The target, a DUF309 domain-containing protein from Paenibacillus: MRTSYDRLFIRFLKLFNEHRDYYTCHDVMEELWLEEGRKPFYQGLLQVAVGLHHWHHRNTAGAIKLWEAALHKLAPYPDICMGIELGIVRVETALLLEIVSSEEGAQAEPRDITIPIIDVELMQLVSLDDIDLSLD

The starting antibody Fv: VH: QVQLVQSGAEVKKPGASVKVSCKASGYTFTNYIINWMRQAPGQGLEWMGWINPNDGDTTYADKFQGRVTFTLDTSISTAYMELSRLRSDDTAVYYCARSFIYTGSGPLHKWGQGTLVTVSS VL: DVVMTQSPLSLPVTLGQPASISCRSSQSLVKEDELIKLHWYLQKPGQSPQLLIYLYSVRHWGVPDRFSGSGSGTDFTLKISRVEAEDVGVYYCMQATQLPYTFGQGTKLEIK

Computed backbone of the complex, before any changes:
């Protein structure tokens, strides 16, 4: 199946939004990042996911470091980029970074970020059950 | 804990200047753009401009250009707003508020407590 | 400058009933490859404004789910499904799509 989007990117979005499997997001996105010449965009999204993984496992120091790096890498990209609403991801990550950095962060229940998909083709691709099989 | 603490209320005569301070604490000062707003008694909010603490770059709303100056003292994590040639209609509560530098045009999620400046003869 | 017009300016509401606040911009807040930078704030009596909704529809952390935002282009709406006593104050919309940033006039919500 030929698409406008790399299958690893589609799989990342499914893992991130549907399964909340931020640990596996790391491996999938690291592979994509290497394939795409280490573009900061992919590493930035990877770091959002890994920061969420750390926060859900009560490592707030790890989450803070990763989210600061992620926001720096994602800052130069448009709000709408690669079929997603990256601007929402940046603002939500920044607000969570502030919460986790505060005294409230020690008491807060971990939350998730949803990456809003705006491109219809990408929405359809992420909803396909067999996408992992096509990556072989 | 993130806080923005502003200097106390001031009473000024027309033609004078006022300098309001906004001290940040609890997080990295250079990650945030500092915005300045004012609110005249019984009125709405008005954006005056911003300063970027990384490079000191400023933007002023046209209405205030030439009368307002934003400055920083990064060694004490403090931003300043100075408004000159005060008029009675500059009577307002002045607020600082911050937005995260990497989000661009992002929301003003943390505000100072406000500083009342009264201009009367 | 983009003019933001709120209606109503005064909104008396019976406790427990819904409330709706309109915010209209003088020009489209849509820009190519940018999100709509429309934010909502609540200023409770004697307090500084606080963020409620950002990017016209996303609730800020700690904001109850009875608050919602919607809109498109030039027309934006803040809704409260069930007004509580703590919701009293002045609601402002703000556009951050272009400089200078501009606020609506405010909508004063009070319990009747």
């Amino acid at each position: 199946m030929r698409t406008s989007y790399d299958r690893l990117f589609i799989r990342f979005l499914k893992l991130f939004n549907e399964h909340r499997d931020y640990y596996t997001c790391h491996d999938v996105m690291e592979e994509l990042w290497l394939e795409e010449g280490r573009k900061p965009f992919y590493q930035g999204l990877l770091q959002v996911a890994v920061g969420l993984h750390h926060w859900h496992h009560r490592n707030t120091a790890g989450a803070i470091k990763l989210w600061e790096a992620a926001l720096h890498k994602l800052a130069p990209y448009p709000d709408i980029c690669m079929g997603i609403e990256l601007g929402i991801v940046r603002v939500e990550t920044a607000l969570l970074l502030e919460i986790v950095s505060s005294e409230e962060g020690a008491q807060a229940e971990p939350r998730d970020i949803t990456i809003p998909i705006i491109d219809v083709e990408l929405m359809q691709l992420v909803s396909l059950d067999d996408i992992d099989l096509s990556l072989d | 804990q993130v806080q923005l603490v502003q200097s106390g209320a001031e009473v000024k005569k027309p033609g004078a200047s006022v300098k309001v301070s906004c001290k940040a604490s609890g997080y990295t000062f250079t990650n945030y753009i500092i915005n300045w707003m004012r609110q005249a008694p019984g009125q709405g909010l008005e954006w005056m401009g911003w300063i970027n603490p990384n490079d000191g770059d400023t933007t002023y709303a046209d209405k205030f250009q030439g009368r307002v100056t934003f400055t920083l003292d990064t060694s004490i994590s403090t931003a300043y707003m100075e408004l000159s040639r005060l008029r009675s209609d500059d009577t307002a509560v002045y607020y600082c508020a911050r937005s995260f530098i990497y989000t661009g045009s992002g929301p003003l999620h943390k505000w100072g407590q406000g500083t009342l400046v009264t201009v009367s003869s | 400058d983009v003019v933001m017009t709120q209606s109503p300016l005064s909104l008396p509401v019976t406790l427990g009933q819904p409330a709706s606040i309109s915010c209209r911009s003088s020009q489209s807040l849509v820009k190519e490859d940018e999100l709509i930078k429309l934010h909502w704030y609540l200023q409770k009596p004697g307090q500084s404004p606080q963020l409620l909704i950002y990017l016209y529809s996303v609730r800020h952390w700690g904001v109850p789910d009875r608050f919602s935002g919607s809109g498109s282009g030039t027309d934006f709406t803040l809704k409260i499904s069930r007004v509580e006593a703590e919701d009293v104050g002045v609601y402002y919309c703000m556009q951050a799509t272009q400089l200078p940033y501009t606020f609506g006039q405010g909508t004063k919500l009070e319990i009747k």

The site was a largely helical surface on which target Leu71, Ile88, Val91 and Leu95 offered nonpolar contacts. Two acidic target residues accompanied them, Glu98 on a helix and Asp79 in a loop. The heavy chain (HC) met the helices mainly through CDR-H3, while the light chain (LC) reached the loop with CDR-L1 and the region around Leu95 with CDR-L2. Residues are numbered sequentially along each chain, not by an antibody convention. All structures and binding outcomes here were computed predictions, and none was measured experimentally.

The first step, HC Tyr102→Arg + LC Leu35→Val + LC His60→Gly, scored far below the starting design, which remained the incumbent, or best design so far. HC Tyr102 had rested against target Leu71, His72 and Ala75, LC Leu35 against Asp79, Glu85, Gly87 and Ile88, and LC His60 against Leu95. The variant could not be placed reliably on the target. It put a charge at one packing position and removed bulk from the others, but the loss could not be assigned to any one mutation.

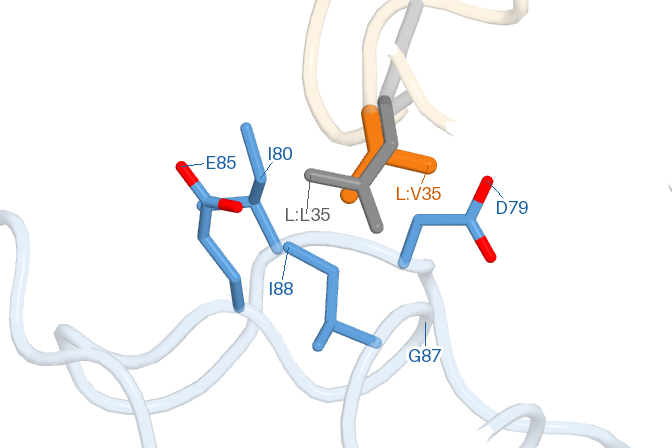
LC Leu35→Val beside target Asp79, Ile80, Glu85, Gly87 and Ile88, with the old side chain gray, the new one orange and the target residues blue. Here and below, any dashes link polar atoms that lie close in one sampled model; the text goes by what most predictions agree on, which may be fewer bonds.

HC Thr103→Trp + LC Asp33→Trp + LC Glu34→Lys also scored far below the incumbent. HC Thr103 had touched target Arg90 and Val91. In CDR-L1, Asp33 had hydrogen-bonded backbone to backbone with target Asp79 and Ile80, while Glu34 lay near Asp79. No dependable complex emerged. The large tryptophan rings may have crowded the interface, although their effects were entangled with the charge reversal.

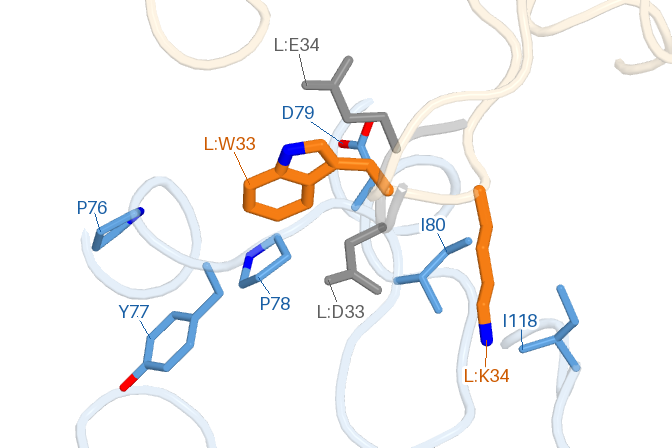
LC Asp33→Trp + LC Glu34→Lys, overlaid on the earlier design's pose, with target Pro76 through Ile80 and Ile118.

On its own, LC Glu34→Lys scored far below the incumbent as well. The glutamate had sat close to the like charge of target Asp79, so a lysine might have been expected to turn repulsion into attraction. Instead the binding geometry became uncertain, a result that the original contacts did not explain.

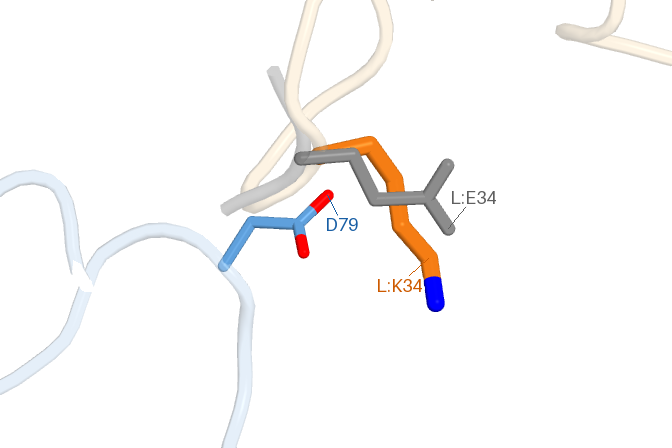
LC Glu34→Lys near target Asp79, with the variant superimposed on the earlier design's pose.

With LC Glu34→Arg, the design again scored far below the incumbent and lacked a trustworthy placement. Two different cations had now failed beside target Asp79, suggesting that this position disfavored a long, positive side chain. One possible reason was that LC Lys37 already formed a salt bridge with Asp79, leaving little use for more positive charge nearby.

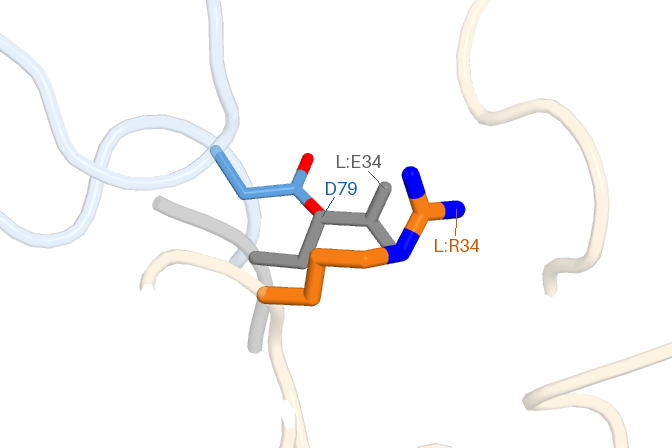
LC Glu34→Arg beside target Asp79.

The next step, LC His60→Phe in CDR-L2, scored above the incumbent and replaced it. Like the histidine, the phenylalanine lay against target Leu95, but its wholly nonpolar ring was probably a better partner for a leucine. Contacts also appeared elsewhere: LC Tyr54 gained a hydrogen bond to target Glu92, and LC Val58 met target Ile88. Part of the benefit may therefore have come from the neighboring residues settling differently.

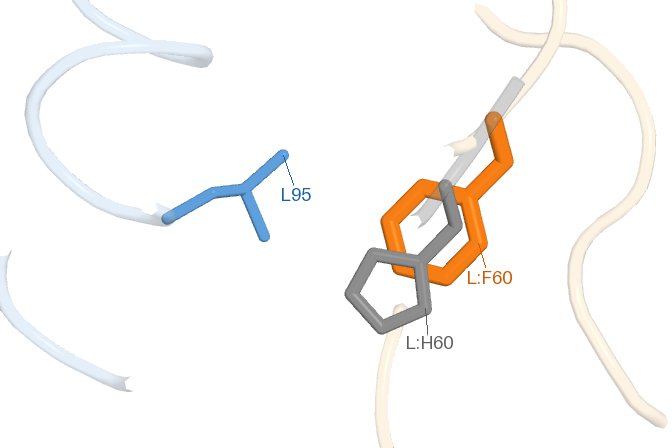
LC His60→Phe beside target Leu95.

Built on this new incumbent, HC His109→Asn + LC Asp33→Asn + LC Phe60→Tyr scored far below it. HC His109 had hydrogen-bonded to target Glu98, LC Asp33 had touched Pro78 while pairing with the target loop's backbone, and LC Phe60 had covered Leu95. Each substitution was chemically modest, yet together they left no credible arrangement of the complex. This step alone could not show which was responsible.

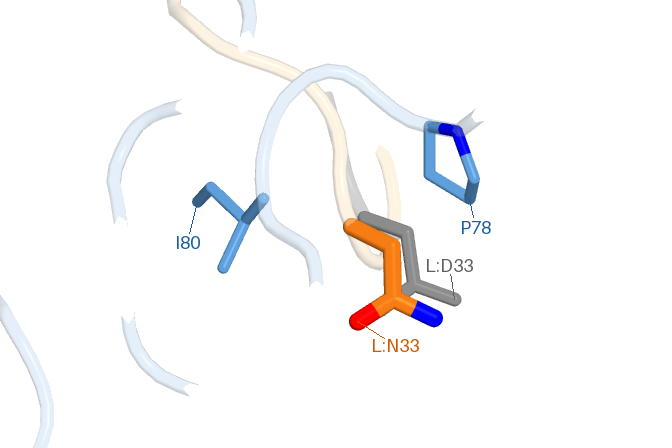
LC Asp33→Asn with target Pro78 and Ile80.

LC Leu35→Thr scored far below the incumbent. The CDR-L1 leucine had nestled among target Asp79, Ile80, Glu85, Gly87 and Ile88, with a backbone hydrogen bond to Asp79. Threonine is shorter, more polar and branched close to the backbone, so it probably could not fill the same space. That explanation rested on the old contacts, since the variant's position on the target was unresolved.

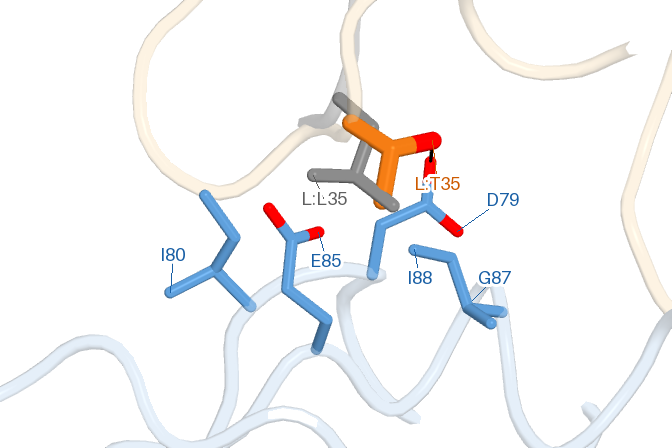
LC Leu35→Thr among target Asp79, Ile80, Glu85, Gly87 and Ile88.

In CDR-H3, HC Tyr102→Met gave a design that scored far below the incumbent. The tyrosine had spanned target Leu71, His72 and Ala75, whereas the methionine reached only Leu71. Hydrophobicity was apparently not enough here, as a narrow, flexible chain covered less of the helix than a broad, rigid ring.

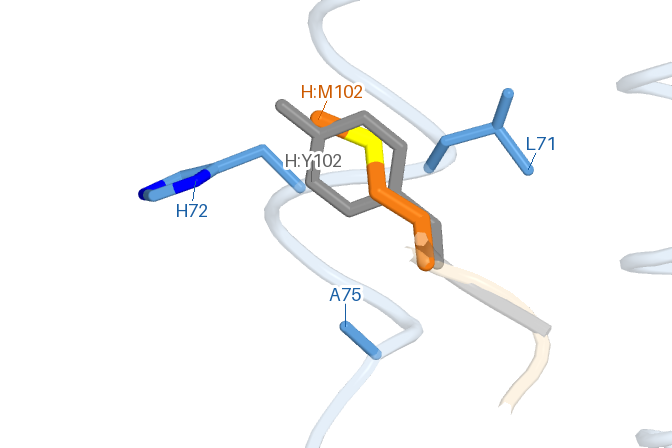
HC Tyr102→Met with target Leu71, His72 and Ala75.

The combination HC Tyr102→Gln + LC Leu35→Trp + LC Leu55→Ala scored far below the incumbent and yielded no reliable complex. It removed the ring from beside target Leu71, put a much larger residue between the target loop and Ile88, and shortened a CDR-L2 leucine that had also touched Ile88. Both lost packing and crowding were plausible, but they could not be told apart.

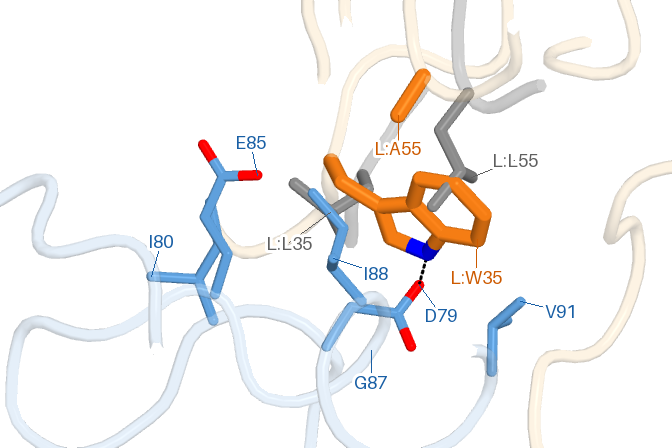
LC Leu35→Trp + LC Leu55→Ala with target Asp79, Ile80, Glu85, Gly87, Ile88 and Val91.

A framework mutation, LC Tyr54→His, likewise scored far below the incumbent. Although outside the CDRs, the tyrosine had leaned on target Val91 and hydrogen-bonded to Glu92. The variant had no well-defined placement, perhaps because the smaller, more polar histidine offered neither the same packing surface nor the same reach.

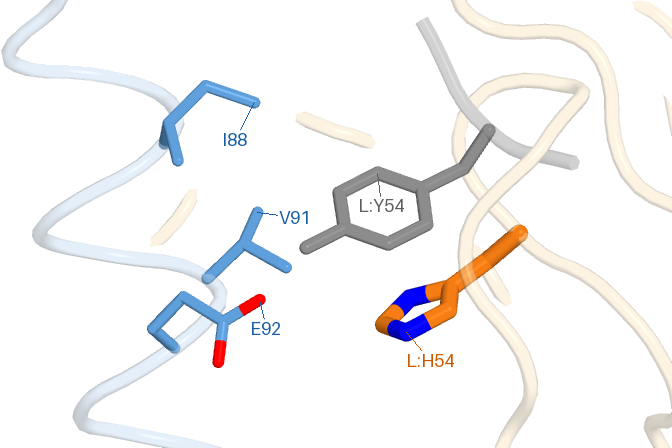
LC Tyr54→His with target Ile88, Val91 and Glu92.

Tried by itself, LC Asp33→Asn scored above the incumbent and was carried forward with LC Phe60. The backbone hydrogen bonds to target Asp79 and Ile80 persisted, although the contact with Pro78 dropped away. Asparagine has nearly the shape of aspartate without its charge, so it probably eased repulsion near Asp79 while preserving the loop pairing. The same mutation had appeared in an earlier losing combination, where its benefit was hidden.

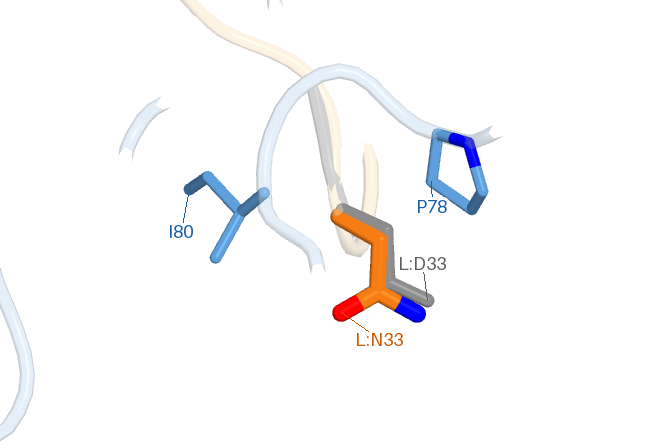
LC Asp33→Asn beside target Pro78 and Ile80.

Another member of that combination, HC His109→Asn, scored far below the updated incumbent. The CDR-H3 histidine had supplied a hydrogen bond to target Glu98, and its replacement left the complex poorly defined. Asparagine can also donate hydrogen bonds, but it may have been too short to do so here. This mutation thus became a likely contributor to the earlier combined loss.

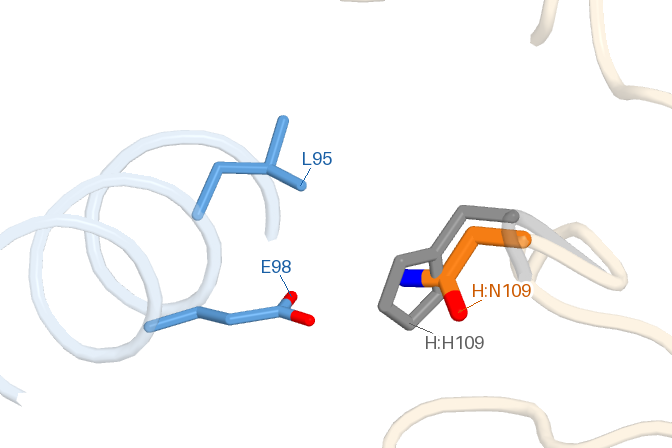
HC His109→Asn with target Leu95 and Glu98.

When LC Phe60→Gln was introduced, the design scored far below the incumbent and could not be positioned with confidence. A flexible polar amide had replaced the ring against target Leu95. Together with the gain from histidine to phenylalanine, this suggested that the patch favored a ring, preferably a nonpolar one.

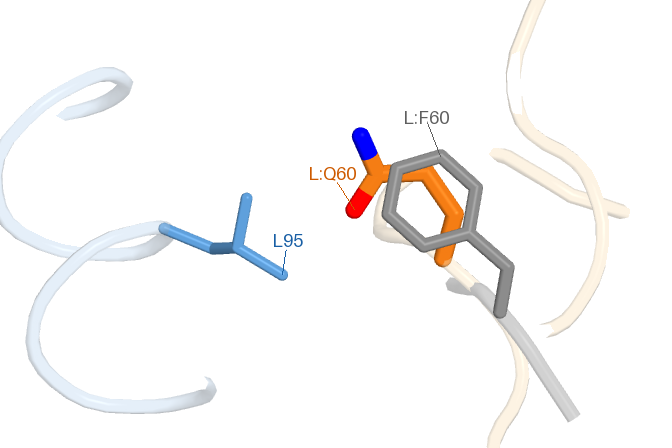
LC Phe60→Gln beside target Leu95.

LC Val58→Thr scored about level with the incumbent, and the valine was retained. Both side chains touched target Ile88 from CDR-L2. Threonine has much the same branched shape as valine, with a hydroxyl in place of a methyl group, so this contact appeared to tolerate some polarity when shape was preserved.

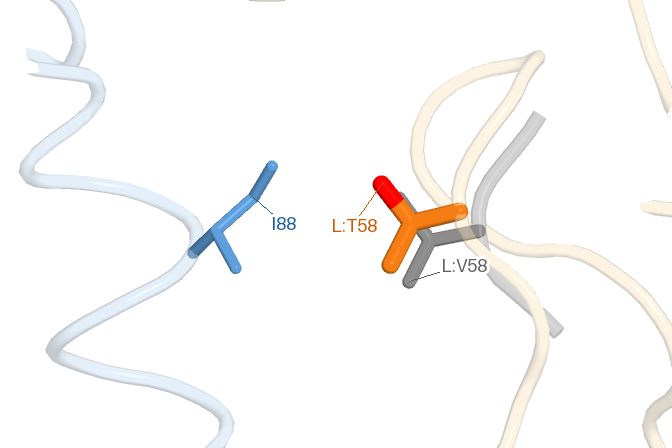
LC Val58→Thr beside target Ile88.

Back in CDR-L1, LC Asn33→Phe scored far below the incumbent. The asparagine had paired with target Asp79 and Ile80 through its backbone, whereas the variant gave no convincing bound structure. Phenylalanine has the same backbone groups, but its ring may have prevented the two loops from approaching closely. Removing the original negative charge thus seemed helpful only if the side chain stayed compact or polar.

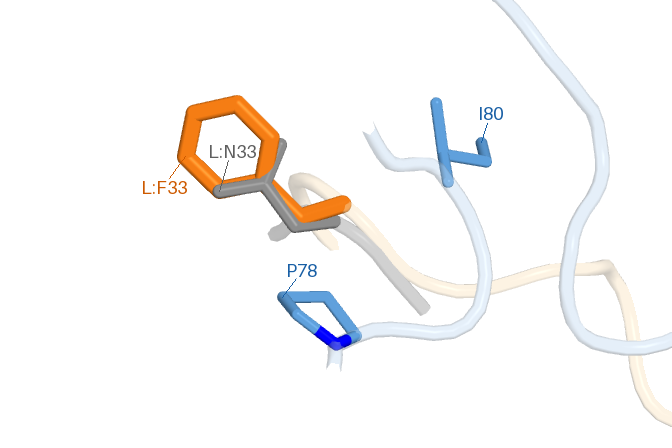
LC Asn33→Phe with target Pro78 and Ile80.

HC Pro53→Leu + HC Ile101→Leu + LC Glu34→Gln scored above the incumbent, and all three mutations were kept. Neither HC position, 53 in CDR-H2 or 101 in CDR-H3, made persistent contact with the target before or after. LC Gln34 only grazed target Pro78, Asp79 and Ile80, but it removed the like charge beside Asp79 without adding a positive one, as lysine and arginine had done. Elsewhere, HC Tyr32 gained a hydrogen bond to target Glu98. Reduced repulsion or an adjustment of the HC loops could have explained the gain, and no variant separated the two.

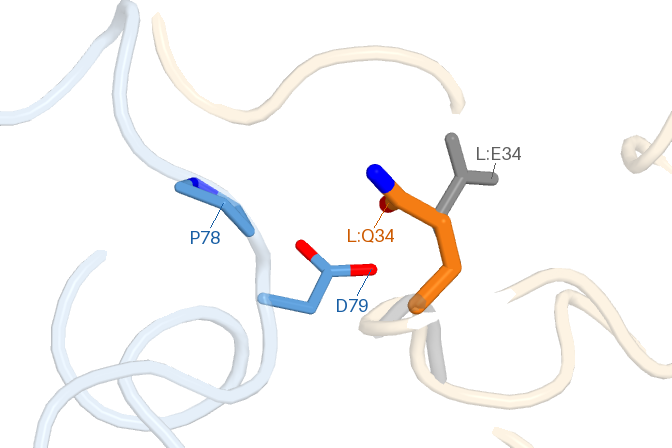
LC Glu34→Gln with target Pro78 and Asp79.

This design was the best overall and scored far above the start, with a confidently predicted interface. It carried HC Pro53→Leu + HC Ile101→Leu + LC Asp33→Asn + LC Glu34→Gln + LC His60→Phe.

The final sequence: VH: QVQLVQSGAEVKKPGASVKVSCKASGYTFTNYIINWMRQAPGQGLEWMGWINLNDGDTTYADKFQGRVTFTLDTSISTAYMELSRLRSDDTAVYYCARSFLYTGSGPLHKWGQGTLVTVSS VL: DVVMTQSPLSLPVTLGQPASISCRSSQSLVKENQLIKLHWYLQKPGQSPQLLIYLYSVRFWGVPDRFSGSGSGTDFTLKISRVEAEDVGVYYCMQATQLPYTFGQGTKLEIK

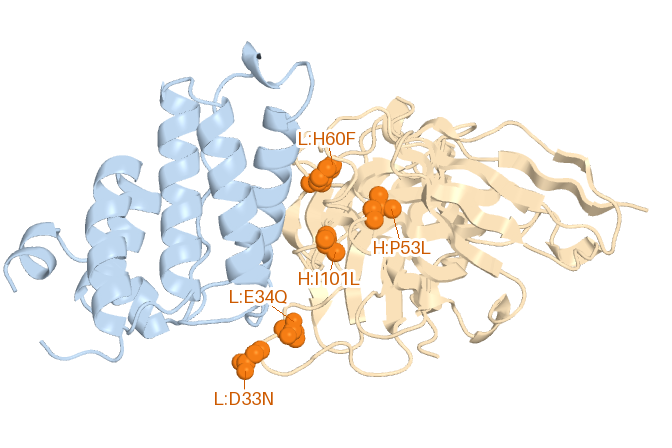
The whole final complex, with the target pale blue, the binder pale orange and the side chains that differ from the start shown as orange spheres.

On the target's helices, the predictions favored aromatic and aliphatic cover. The clearest preferences were a nonpolar ring at LC 60 against Leu95, tyrosine at HC 102 across Leu71 and Ala75, and tyrosine at LC 54 against Val91. HC Phe100 and LC Trp61 added packing around target Leu95 but were never varied, and LC 58 accepted either valine or threonine. Target Glu98 was met by polar partners, through a salt bridge from HC Arg98 and hydrogen bonds from HC Tyr32 and His109. Asparagine was a poor substitute for that histidine.

At the target's Asp79 loop, the predictions favored backbone pairing from a compact, neutral asparagine at LC 33 and packing from leucine at LC 35. The best design also kept the LC Lys37 salt bridge and had a neutral glutamine at LC 34, though its separate contribution was unknown. The changes to avoid were positive charge at LC 34, a bulky ring at LC 33, a short polar residue at LC 35, and smaller or more flexible replacements for the tested rings on the helices. Near this acidic loop, predicted binding was best when the antibody's neighboring acids had become amides of similar shape.